The target is a bacterial ester cyclase. Its binding site lies mainly on beta strands and adjoining loops, and the starting design is a helical minibinder of 68 residues.

Target sequence: MNAEQALKGSLEAFSAHDADAFASFFAEGASAYDPQYPEPLRGKDAIRKDIEDFITALPDLSARMLSLVGNSDVAAAEMEITGTHTGPFVTPEGTVPPTNKTLRMQVGLFVRVDGEGKIVENNRYYDMMSVANQLGLS

Starting binder: SIAEELAEEVVREAAKVYPPSVVKKFKEDANIAANNDEDEEINEEILRIMLKVIEKRRKRLEKAKGLS

Every structure and outcome here is computed rather than measured. Each variant is made from the current lead, initially the starting design, and compared with it.

## Variant 1

Is binding worse or better with I46L?

Prediction: Worse. Ile46, on the binder's third helix, packs against the target's Val69, Val74, Ala76 and Phe110. Leucine reaches Ala75 but leaves Val74 and Phe110, suggesting that shape matters even between equally sized hydrophobic residues.

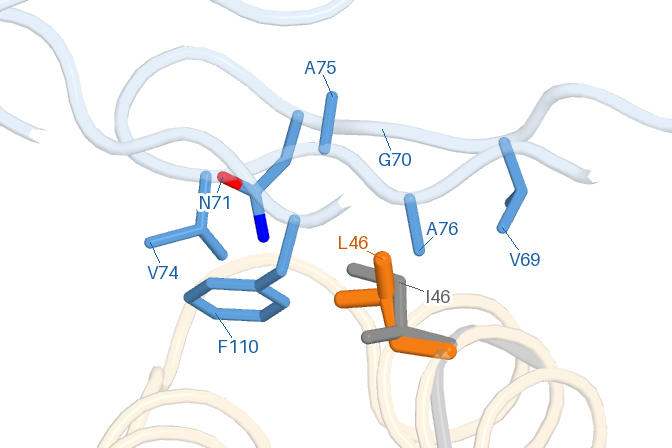
I46L near target Val69, Val74, Ala76 and Phe110, with the old side chain gray, the new one orange and target residues blue. These views use one predicted model apiece and draw its polar contacts as dashes; the text goes by what most predictions agree on, which may be fewer bonds.

## Variant 2

Is binding diminished in the I2K variant?

Prediction: No, it is about the same. Neither isoleucine nor lysine at this first-helix position makes steady contact with the target. The current lead stays.

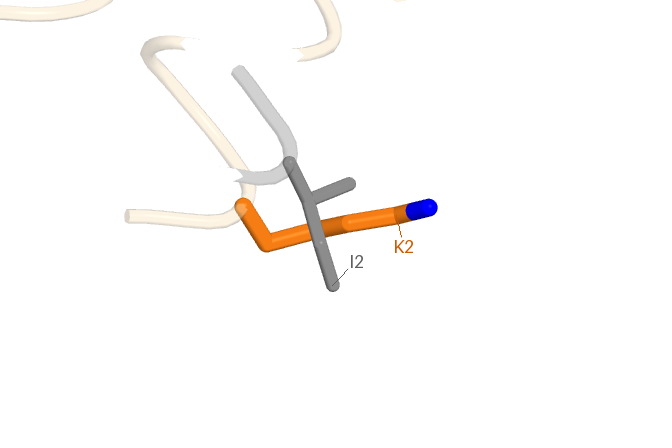
I2K, with no target residue close enough to draw.

## Variant 3

With D29S/E38I, does the binder hold on any differently?

Prediction: Yes, far more weakly. Serine on the second helix touches target Tyr125 but loses aspartate's hydrogen bonds to it and to Asn123. In the following loop, isoleucine cannot replace glutamate's hydrogen bonds to target Ser72. Either change could be responsible.

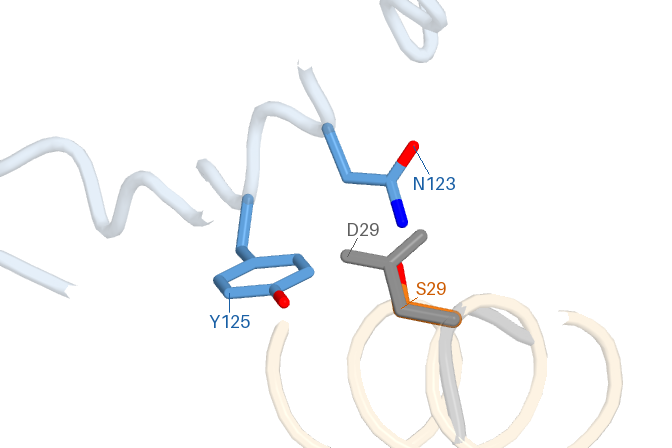
D29S near target Asn123 and Tyr125, with the old binder laid onto the new pose.

## Variant 4

How does F26K/D29N stack up against the current lead?

Prediction: Far behind it. Both changes sit on the second helix, where the original residues contact target Tyr125. The variant cannot be placed reliably on the target, and the two effects cannot be separated.

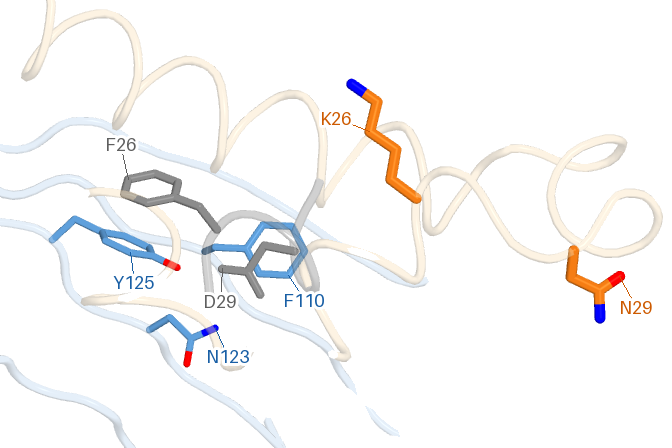
F26K/D29N laid onto the earlier pose, near target Phe110, Asn123 and Tyr125.

## Variant 5

Which way does binding move with E45I?

Prediction: Downward. Isoleucine on the third helix touches target Val69 just as glutamate does, while the neighboring binder residue Ile46 loses that contact. The added hydrophobicity brings no new partner and may disturb existing packing.

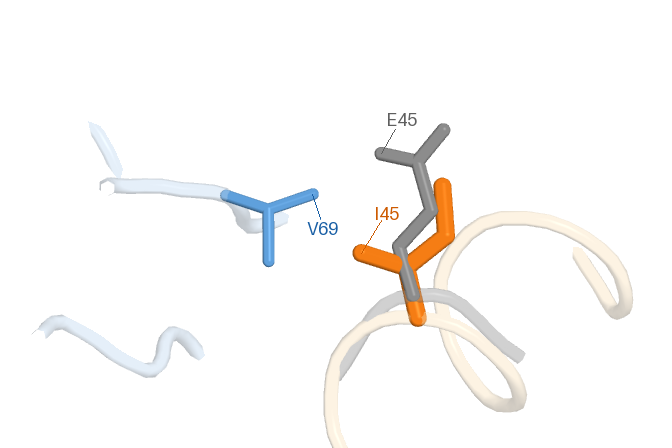
E45I beside target Val69.

## Variant 6

Is F26R tolerated without loss of affinity?

Prediction: No, much affinity is lost. The binder's Phe26 rests against target Tyr125, whereas the arginine variant finds no dependable binding position. A flexible, charged side chain is probably a poor substitute for that ring.

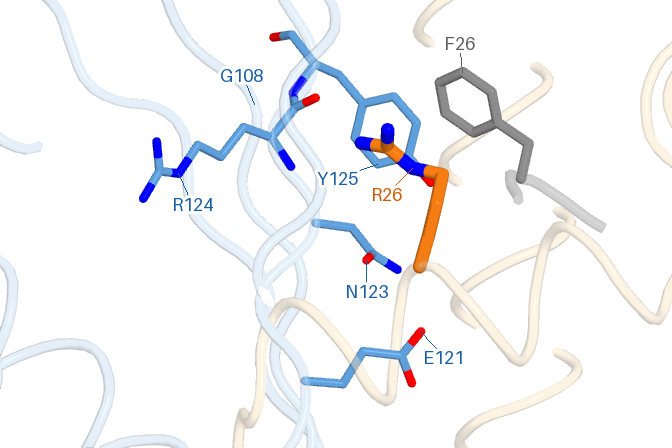
F26R laid onto the earlier pose, near target Glu121, Asn123 and Tyr125.

## Variant 7

Does I42S make binding worse or better?

Prediction: Better. Isoleucine on the third helix lies against target Val69 and Gly70; serine instead hydrogen-bonds to target Asn71. A small polar group seems to suit this loop edge, although a few contacts elsewhere disappear. This variant becomes the current lead.

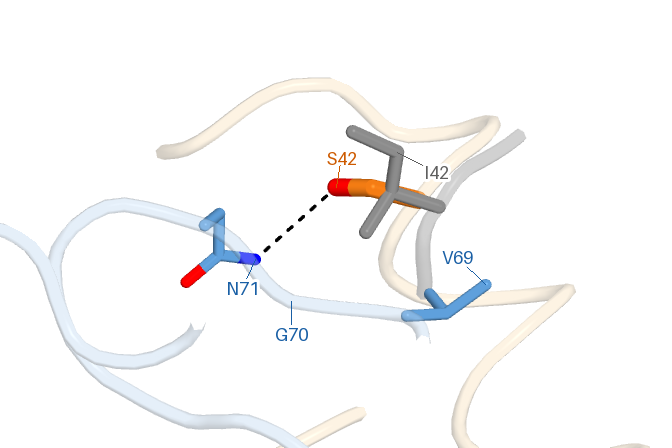
I42S near target Val69, Gly70 and Asn71.

## Variant 8

Is binding diminished by F26S?

Prediction: Yes, greatly. Serine still touches target Tyr125 but offers much less surface than phenylalanine, and the binder's Lys25 loses that tyrosine. Together with the arginine result, this suggests position 26 needs a large nonpolar group.

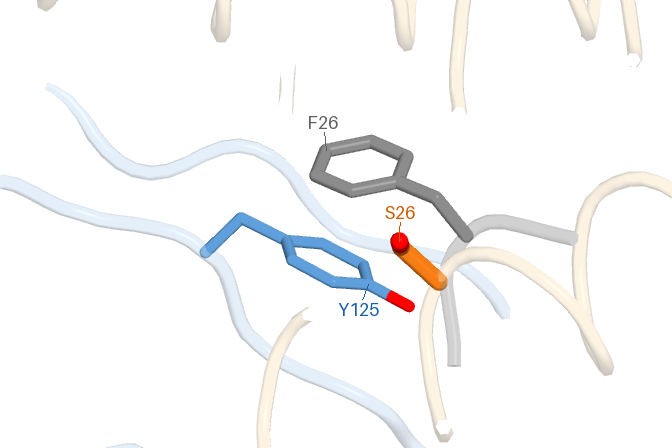
F26S beside target Tyr125.

## Variant 9

If we swap in I49W, does the binder's grip change?

Prediction: Yes, it loosens greatly. Ile49, on the third helix, sits against target Val69 and Ala76. Tryptophan touches more residues and hydrogen-bonds to target Ser67, but the binder's Lys52 and Val53 lose their contacts with target Glu78 and Gly108, respectively. Its bulk may push the helix out of place.

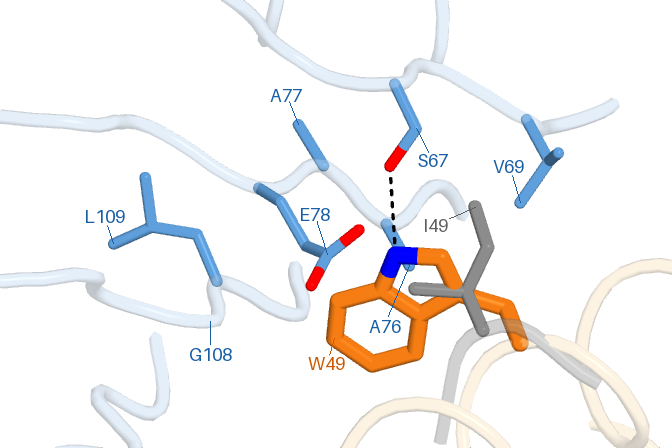
I49W near target Ser67, Val69, Ala76, Glu78 and Gly108.

## Variant 10

How does I49T compare with the current lead?

Prediction: Far behind it. Threonine keeps target Ala76 but loses Val69. It is branched like isoleucine yet smaller and more polar, so it probably covers this hydrophobic patch poorly.

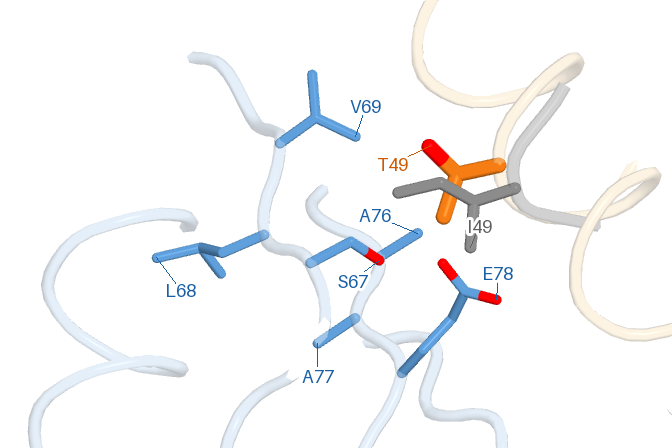
I49T near target Val69 and Ala76.

## Variant 11

In which direction does D29F shift binding?

Prediction: Sharply upward. Aspartate hydrogen-bonds to target Asn123 and Tyr125 but sits near the like-charged target Glu121. Phenylalanine gives up those bonds and packs against target Val74, Phe110 and Val111, while the binder's Phe26 also reaches Phe110. Burying nonpolar surface and removing repulsion plausibly outweigh the lost bonds. D29F joins I42S in the current lead.

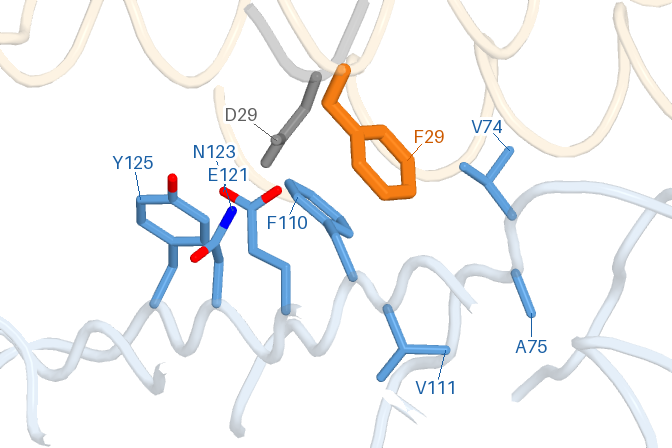
D29F near target Val74, Phe110, Val111 and Glu121.

## Variant 12

Is affinity preserved with A30L/E38D?

Prediction: No, it falls steeply. Second-helix position 30 has no steady target contact before or after, while the shorter aspartate at loop position 38 loses the hydrogen bond to target Ser72. The binder also sits differently, and neither change can be singled out.

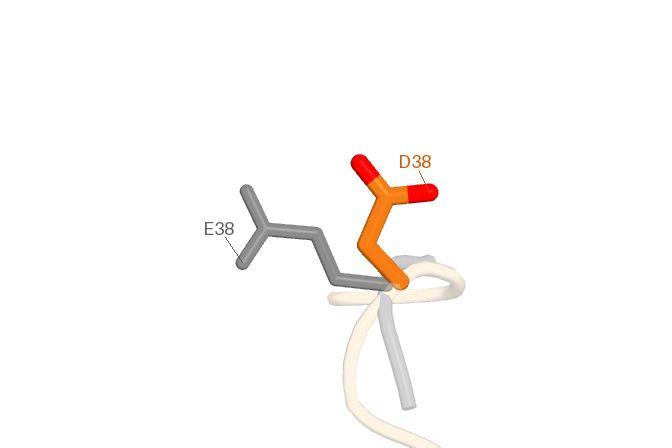
E38D, with the old binder laid onto the new pose and no target residue close enough to draw.

## Variant 13

Is binding worse or better with F29Y?

Prediction: Neither; it is about the same. Tyrosine keeps phenylalanine's partners and adds hydrogen bonds to target Glu121 and Asn123. These may only repay the cost of taking its hydroxyl out of water. The current lead keeps Phe29.

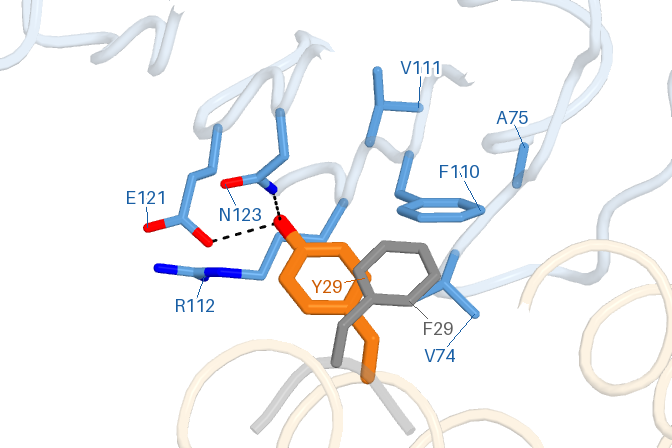
F29Y near target Val74, Phe110, Glu121 and Asn123.

## Variant 14

Does K25D/V53F diminish binding?

Prediction: Yes. On the second helix, aspartate loses lysine's contact with target Tyr33 and only grazes Tyr125. On the third, phenylalanine trades valine's target partners, Phe110 and Tyr125, for Glu78, Val107 and Gly108. Either change could disrupt packing against the target's aromatic rings.

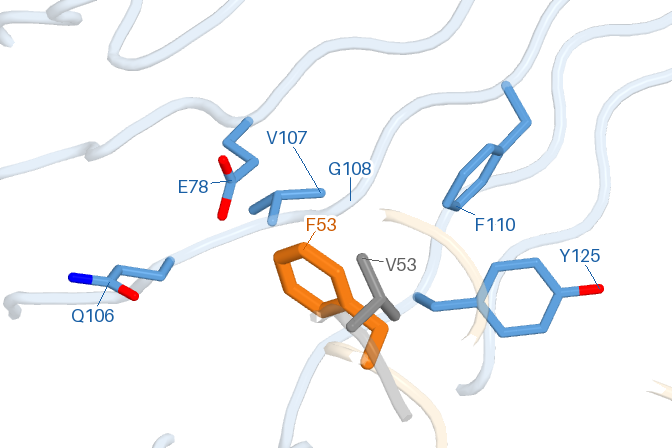
V53F near target Glu78, Val107, Gly108, Phe110 and Tyr125.

## Variant 15

With Phe29 now in place, does I49W alter the binder's hold?

Prediction: Yes, it weakens greatly. Isoleucine contacts target Val69, Ala76 and Glu78, whereas tryptophan leaves the binder without a reliable placement. This again suggests the ring is too large here.

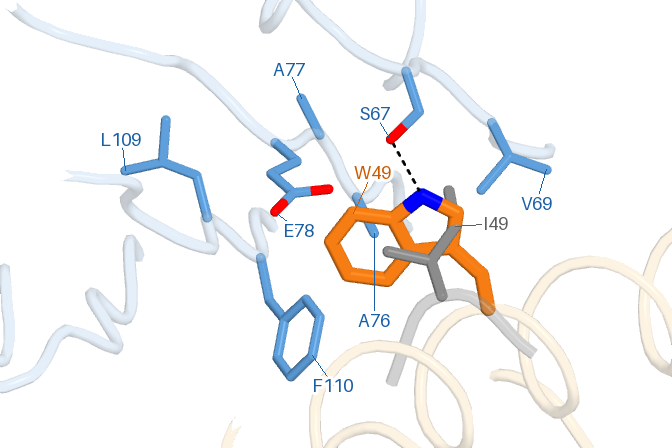
I49W near target Val69, Ala76 and Glu78.

## Variant 16

Where does R60Q/G66K stand against the current lead?

Prediction: Ahead of it. On the third helix, glutamine replaces arginine's salt bridge to target Asp127 with a hydrogen bond, and the binder's Val22 gains contact with target Tyr33. Position 66 makes no steady target contact either way, though lysine generally favors a helix more than glycine does. The contacts do not clearly explain the gain or assign it to either change. Both are carried forward.

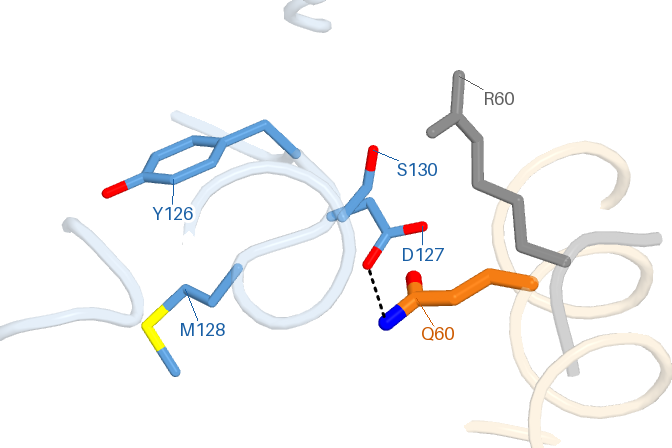
R60Q near target Tyr126, Asp127 and Met128.

## The final design

The best design overall carries D29F/I42S/R60Q/G66K. It is predicted to bind far better than the starting design, with a confidently modelled interface.

Final binder: SIAEELAEEVVREAAKVYPPSVVKKFKEFANIAANNDEDEESNEEILRIMLKVIEKRRKQLEKAKKLS

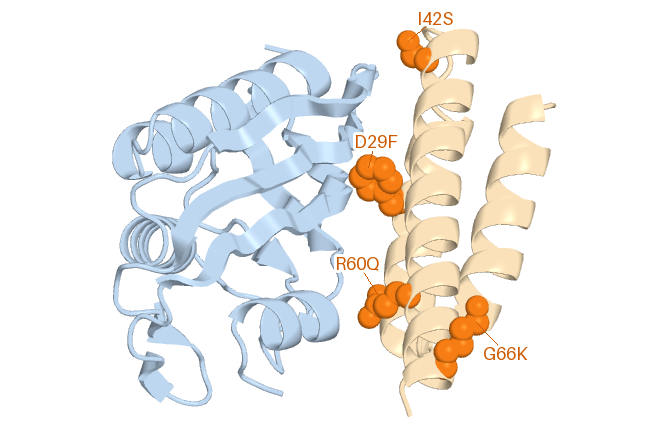
The final complex, with the target pale blue, the binder pale orange and side chains that differ from the start as orange spheres.

## What this target wants

The predictions favor a hydrophobic center with a polar rim. On the binder's second helix, they favor phenylalanine at 26 against target Phe110 and Tyr125, and phenylalanine or tyrosine at 29 against target Val74, Phe110 and Val111. On the third helix, isoleucines at 46 and 49 cover the patch around target Val69.

At the rim, the predictions favor serine over isoleucine at binder position 42, although its hydrogen bond does not persist in the final model. The binder's Glu38 bonds to target Ser72, its Val53 meets target Phe110 and Tyr125, and its Gln60 bonds to target Asp127, but none of these is tested alone.

The predictions argue against arginine or serine at binder position 26, aspartate at 29, isoleucine at 45, leucine at 46, and tryptophan or threonine at 49. A close fit appears to matter more than a longer list of contacts.